Target, large ribosomal subunit protein bL17: MRHRHGLRKLNRTSSHRLAMLRNMSNSLIEHEVIKTTLPKAKELRKVVEPLITLGKKPSLANRRLAFNRLRDRDSVTKLFDVLGPRFANRPGGYLRILKFGFRVGDNAPMALVELLDRPEVEEVENVAEAE

Starting design, a 94-residue minibinder: MTTIEKIAEIVEKLKSVPLSDEDQILLLMHLDTVLYVADDFLNNDSPYPPATKEQEKEMFEIAMNIGKKQINHPEVIKLLEELLEALKQLVEEN

Predicted structure:
């Protein structure tokens, strides 16, 4: 009888930090901008940029791999249907990290993390072309 | 030694490689991903269509190549290659 295997138990001691990075990744994909500490912003970039590169090459294998990293179907759908096509001609560097002051209390350095080429009406390229 | 026991041994060796804090979190994220892929295969527990054994092996190859590029550490690369072979063996057995 084939009963389940808890292979992910082999990595259990790291689950809290990994869950936080996964949740931040899903939030960044959904909202395209988040605020966090500068060290976490640097970690998040290293997690999300390979996922965007993966999203540029749709396949069952790549979608399943992204799902197992993100564990959220809506994030995977957006990754492949929206973000992959948006960055198709960019070889890398899909995120921007901006220093964003310091947190009250512990004075932690804060950062704003955003995806480039966001589709909002404030896109500078469209305004410049109208001129 | 069962294939699962081989996988467990390799994972423990990977976790003991001395790495920077940044490389360690990347390694742990990578291990979490590939172990989830293996569990989804063994439990038929994916929201995506079932994959063939060759497609499962392809997924592991893609995942390991990402991990090897991200960390780029000789001992980690060696152990990830051993892990890939053990995961391929797991697929063949199931």
């Amino acid at each position: 009888m084939r009963h389940r295997h808890g292979l992910r138990k082999l990595n259990r001691t790291s689950s809290h930090r990994l869950a936080m990075l996964r949740n931040m990744s899903n939030s960044l994909i959904e909202h395209e901008v988040i605020k966090t500490t500068l060290p976490k912003a640097k970690e998040l970039r290293k997690v999300v940029e390979p996922l965007i590169t993966l999203g540029k090459k749709p396949s069952l294998a790549n979608r399943r791999l992204a799902f197992n990293r993100l564990r959220d179907r809506d994030s995977v759908t957006k990754l492949f249907d929206v973000l992959g096509p948006r960055f198709a001609n960019r070889p890398g560097g899909y995120l921007r990290i901006l220093k964003f002051g310091f947190r009250v209390g512990d004075n932690a350095p804060m950062a704003l993390v955003e995806l480039l080429d966001r589709p909002e009406v404030e896109e500078v390229e469209n305004v410049a072309e109208a001129e | 030694m069962t294939t699962i026991e081989k996988i467990a041994e390799i994972v423990e060796k990977l976790k003991s490689v001395p790495l920077s804090d940044e490389d360690q979190i990347l390694l742990l994220m990578h291990l979490d991903t590939v172990l989830y892929v293996a569990d989804d295969f063994l439990n038929n527990d994916s929201p995506y269509p079932p994959a063939t054994k060759e497609q499962e092996k392809e997924m592991f190859e893609i995942a390991m190549n990402i991990g090897k590029k991200q960390i780029n550490h000789p001992e980690v690369i060696k152990l990830l290659e051993e892990l890939l072979e053990a995961l391929k063996q797991l697929v063949e057995e199931n």

The site on bL17 ran from the N-terminal segment (Arg4 to Thr13) across helices bearing Leu18, Lys46 and Leu60 to Arg73. It was rich in arginine, with leucines in between. The binder met it with three helices and the loop after helix 2. All structures and binding outcomes here were computed, not measured.

The I25F mutant showed essentially unchanged predicted binding and was not kept. In helix 2, Ile25 had rested against the target's Arg17, Leu18, Leu21 and Glu43. Phenylalanine retained all but Glu43, so the larger ring seemed to be tolerated without adding anything.

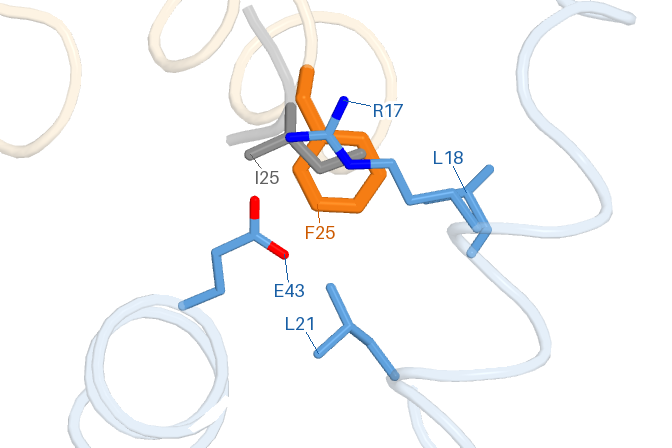
I25F beside target Arg17, Leu18, Leu21 and Glu43, with the old side chain gray, the new one orange and target residues blue. Each close-up shows one of several predicted models, with close polar atoms joined by dashes; only those that persist from model to model count as bonds in the text.

The complex with the D21E mutant was modelled as about as tight as the starting one, and Asp21 stayed. Either acid at this helix 2 position only grazed target Arg17, and the extra methylene produced no salt bridge.

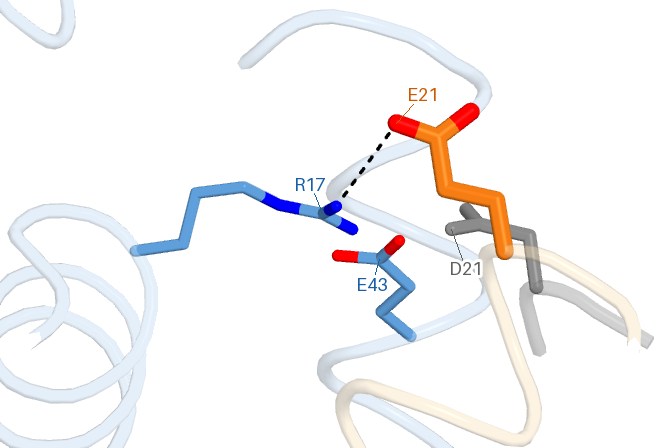
D21E near target Arg17 and Glu43.

The M29Q/Y48H mutant was predicted to bind less tightly than the starting design. In helix 2, Gln29 kept methionine's contact with target Leu18 but exchanged Leu21 and Arg69 for Val47. In the loop, His48 still lay against target Arg64 and Phe67 but lost the tyrosine's reach to Leu60 and Arg63. Either mutation could have been responsible.

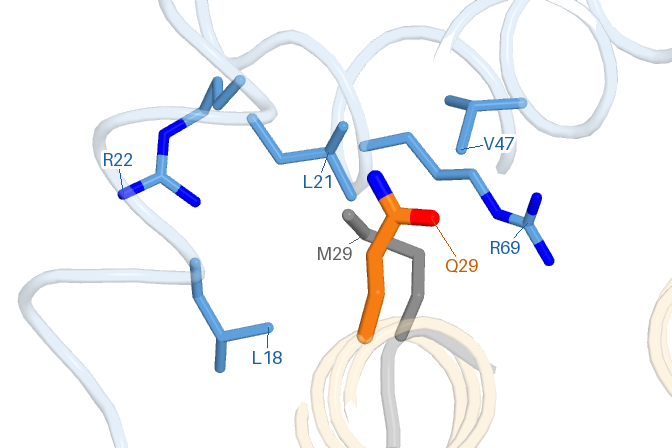
M29Q among target Leu18, Leu21, Arg22, Val47 and Arg69.

K15Q improved predicted affinity and was carried forward. Lys15, in helix 1, had hydrogen-bonded to the backbone of target Leu10, whereas glutamine only brushed the target from Leu10 to Thr13. The contacts did not explain the gain, though removing a positive charge near target Arg12 may have helped.

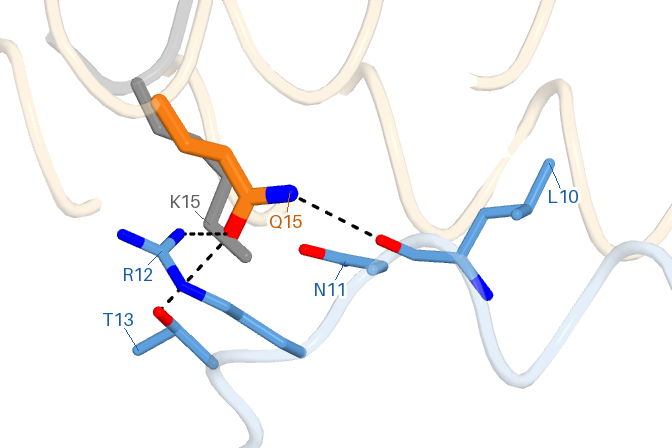
K15Q alongside target Leu10, Asn11, Arg12 and Thr13.

The affinity of the L35F/D40N mutant was estimated to be lower than that of the best design so far. In helix 2, Phe35 added target Leu7 and Asn11 to the leucine's contact with Leu10, but binder Val11 lost Leu10 and binder Leu28 lost its backbone hydrogen bond to Asn11. Asn40 gave up the aspartate's faint contacts with target Arg8 and Asn68. Crowding and the loss of a negative charge were both plausible causes.

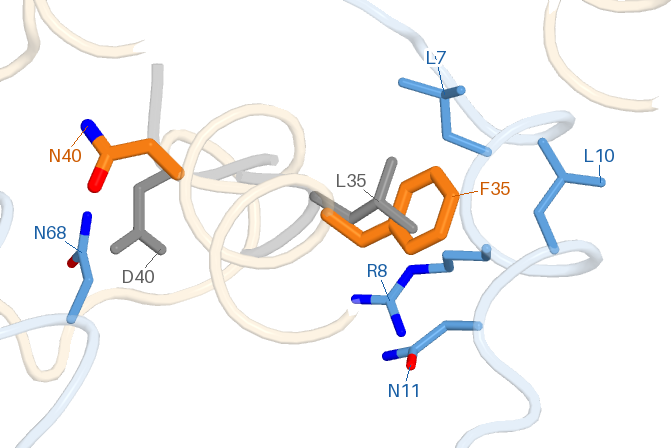
L35F/D40N with target Leu7, Arg8, Leu10, Asn11 and Asn68.

The M29A mutant showed poorer computed binding. Binder Met29 had nestled against target Leu18 and Arg69, which alanine scarcely reached. A long, flexible nonpolar side chain probably filled space here that a methyl group left open.

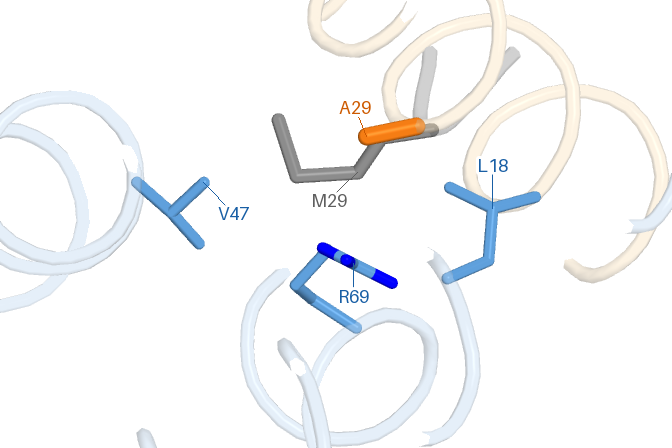
M29A with target Leu18, Val47 and Arg69.

The N43Q/A63Y complex was predicted to be far weaker than that of the best design so far. In helix 2, Gln43 traded a light contact with target Arg4 for a hydrogen bond to the His3 backbone. In helix 3, Tyr63 kept alanine's contact with target Leu65 and hydrogen-bonded to Arg69. However, binder Asp39 lost its bond to the target's Leu7 backbone, and binder Ile62 came off Leu65. The new bonds may have come at the expense of the existing fit.

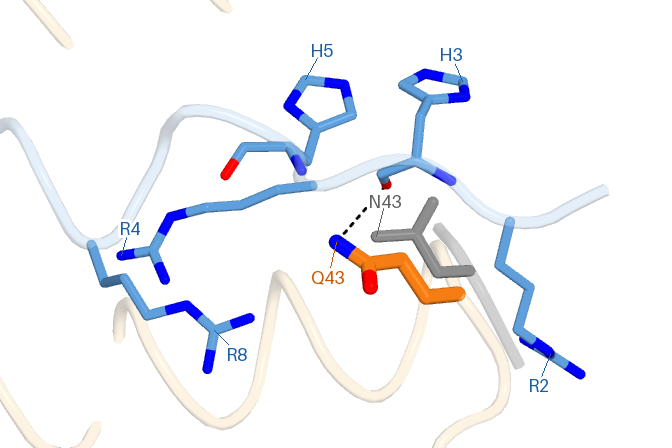
N43Q near target Arg2, His3, Arg4, His5 and Arg8.

The D45Y/Y48M mutant was expected to bind far less tightly than the best design so far. In the binder's loop, Asp45 had no stable partner, while Tyr45 leaned on target Arg8. Met48 kept target Arg64 and gained Arg63 but lost Phe67. That loss, or the removal of an acid facing a basic surface, could have mattered, but the two were not separated.

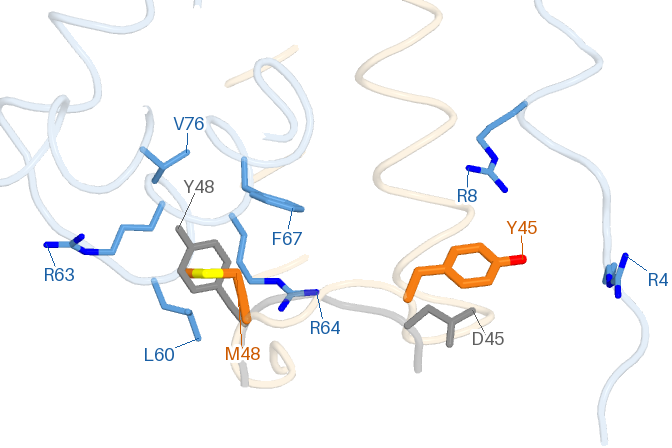
D45Y/Y48M with target Arg4, Arg8, Arg63, Arg64 and Phe67.

A51F sharply weakened predicted affinity. Ala51, in the binder's loop, had touched target Arg64, and phenylalanine added Leu60 and Ala61. The contacts did not account for the drop, although the ring may have been too bulky for this spot.

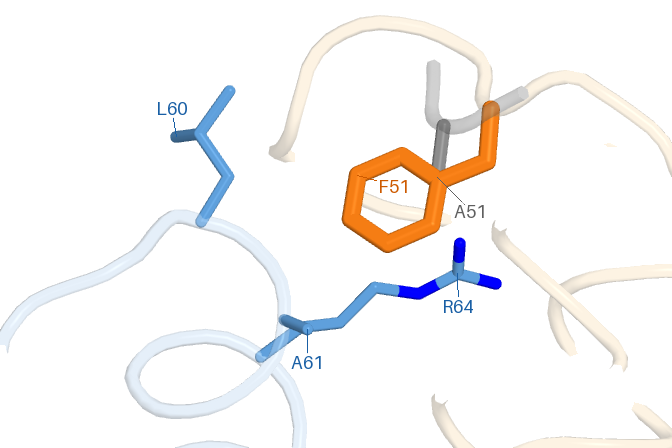
A51F against target Leu60, Ala61 and Arg64.

The V37I mutant's affinity was estimated to fall below that of the best design so far. In helix 2, isoleucine retained valine's contact with target Asn68 and also reached Leu65. No lost contact explained the result, and there may simply have been little room for a larger residue.

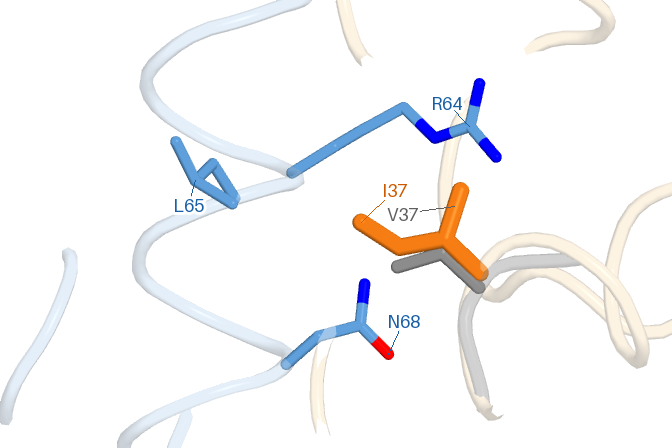
V37I beside target Arg64, Leu65 and Asn68.

The Y36N/Y48Q mutant showed better predicted binding, and both mutations joined K15Q. In helix 2, Tyr36 had lain against target Arg8 and Arg71, whereas Asn36 hydrogen-bonded to Arg8. Binder Gln48 preserved the tyrosine's contacts with target Arg64 and Phe67 and added a hydrogen bond to Asn68. Amides plausibly suited these polar partners, though neither mutation could be credited alone.

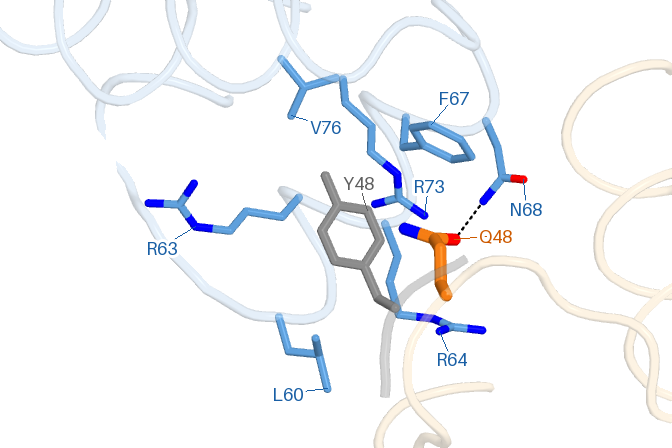
Y48Q among target Arg63, Arg64, Phe67, Asn68 and Arg73.

The complex with the Q48D mutant was modelled as less tight than that of the best design so far. Aspartate held none of the glutamine's contacts with target Arg64, Phe67 and Asn68, and binder Pro47 and Pro49 lost their backbone hydrogen bonds to target Arg73 and Arg64. A complementary charge apparently could not make up for the shorter reach and missing amide.

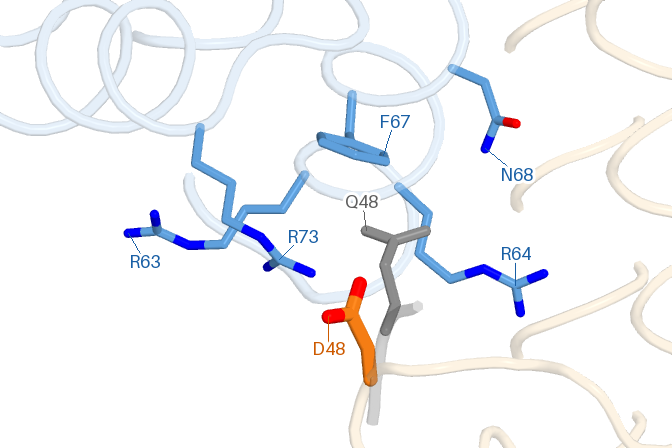
Q48D with target Arg63, Arg64, Phe67, Asn68 and Arg73.

The P49D mutant was predicted to hold the target less tightly than the best design so far. The backbone hydrogen bond from binder Pro49 to target Arg64 disappeared, and aspartate found no lasting partner. Binder Pro47 also let go of target Arg73, and Gln48 of target Arg64 and Phe67. Proline's rigidity had probably kept the loop in shape.

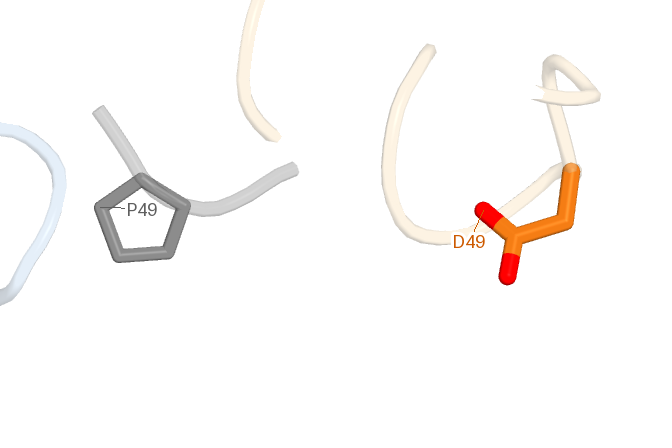
P49D with the old binder laid onto the new pose and no target residue near enough to draw.

H30R/V37H greatly weakened computed affinity. In helix 2, His30 had hydrogen-bonded to target Arg69, while Arg30 made no consistent contact, perhaps through charge repulsion. His37 only skimmed target Arg64 and Asn68, where valine had sat firmly against Asn68. This fitted a preference for a small residue at binder position 37, although the blame could not be divided.

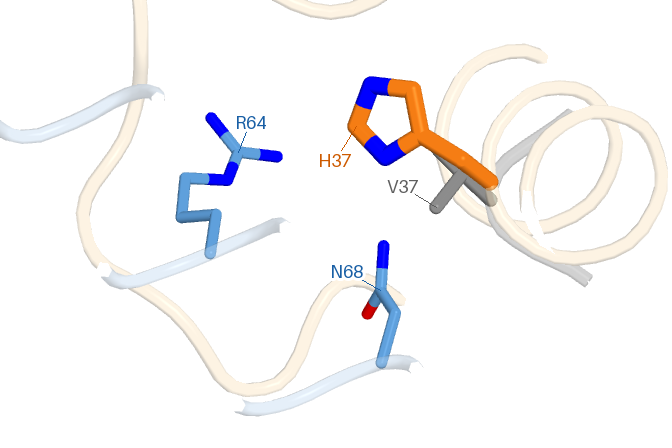
V37H near target Arg64 and Asn68.

The L28A mutant's affinity was estimated to exceed that of the best design so far, and the mutation was kept. In helix 2, Leu28 had contacted target Leu18. Ala28 instead sat against target Thr13 and made a backbone hydrogen bond to Asn11. Binder Gln15 gained a backbone bond to target Arg12, although Ile25 lost target Leu18 and Leu21. The smaller side chain may have let the target's loop settle closer.

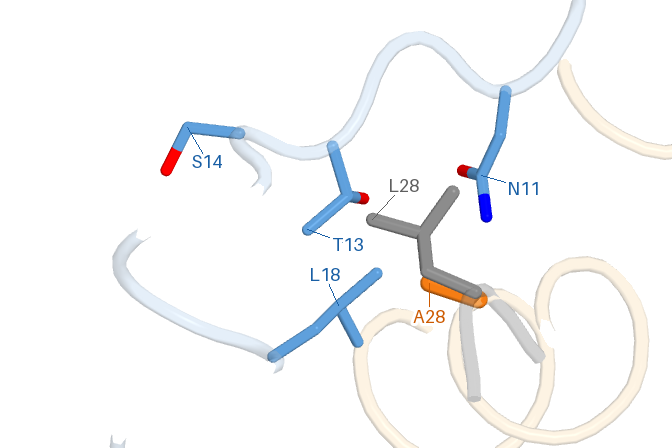
L28A with target Asn11, Thr13, Ser14 and Leu18.

The Q15F/L26Y mutant showed poorer predicted binding. Binder Phe15 lay against target Asn11 and Arg12 but lacked the glutamine's hydrogen bonds to Leu10 and Arg12. In helix 2, Tyr26 contacted target Lys46 as leucine had, while nearby Glu22 and Ile25 lost their packing against target Lys46 and Glu43, respectively. Either set of losses may have contributed.

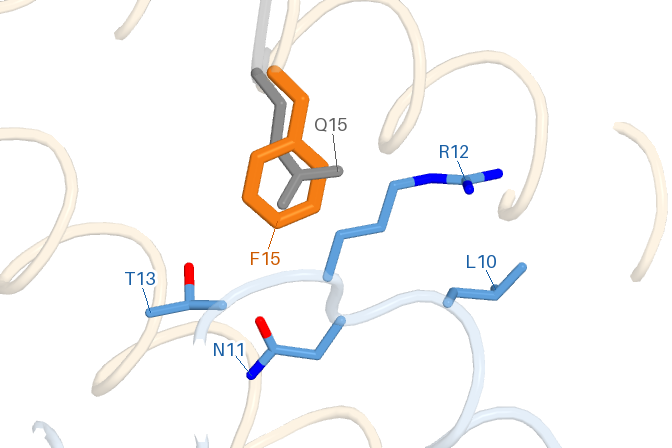
Q15F alongside target Leu10, Asn11, Arg12 and Thr13.

The best design overall, K15Q/L28A/Y36N/Y48Q, was predicted to bind far better than the start, with a confidently modelled interface.

Final sequence: MTTIEKIAEIVEKLQSVPLSDEDQILLAMHLDTVLNVADDFLNNDSPQPPATKEQEKEMFEIAMNIGKKQINHPEVIKLLEELLEALKQLVEEN

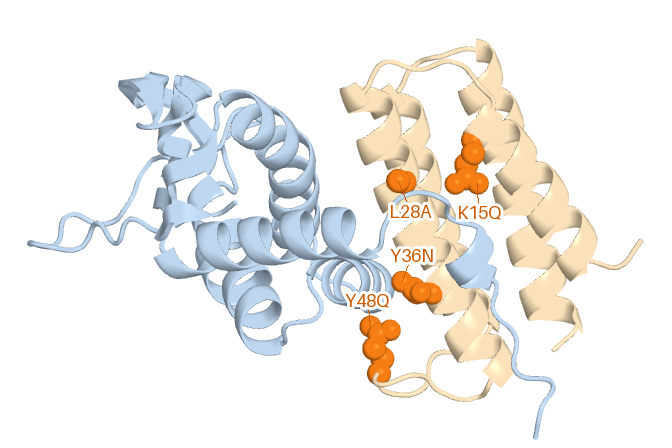
The final complex, with the target pale blue, the binder pale orange and the side chains that differ from the start as orange spheres.

Overall, the predictions favored a binder that offered this basic target amides and acids around a nonpolar center. Gln15 bonded to the target's Leu10 and Arg12 backbone, Asn36, Asp39 and Asp40 engaged target Arg8, and Gln48 reached target Arg64, Phe67 and Asn68. His30 and Thr33 hydrogen-bonded to target Arg69, while Glu22 and Glu56 paired with target Lys46 and Arg64. Nonpolar Ala8 and Val11 covered target Leu10, and Met59, Ile62 and Ala63 covered target Leu65, though many of these positions were never varied.

Single mutations favored a small residue at binder position 28, methionine at 29, valine at 37, proline at 49 and alanine at 51. The predictions argued against extra bulk at 37 or 51, even when it added contacts, and against aspartate at 48 or 49. Less certainly, since they came in pairs, aromatics at 15, 26, 35, 45 and 63 and arginine at 30 were also disfavored.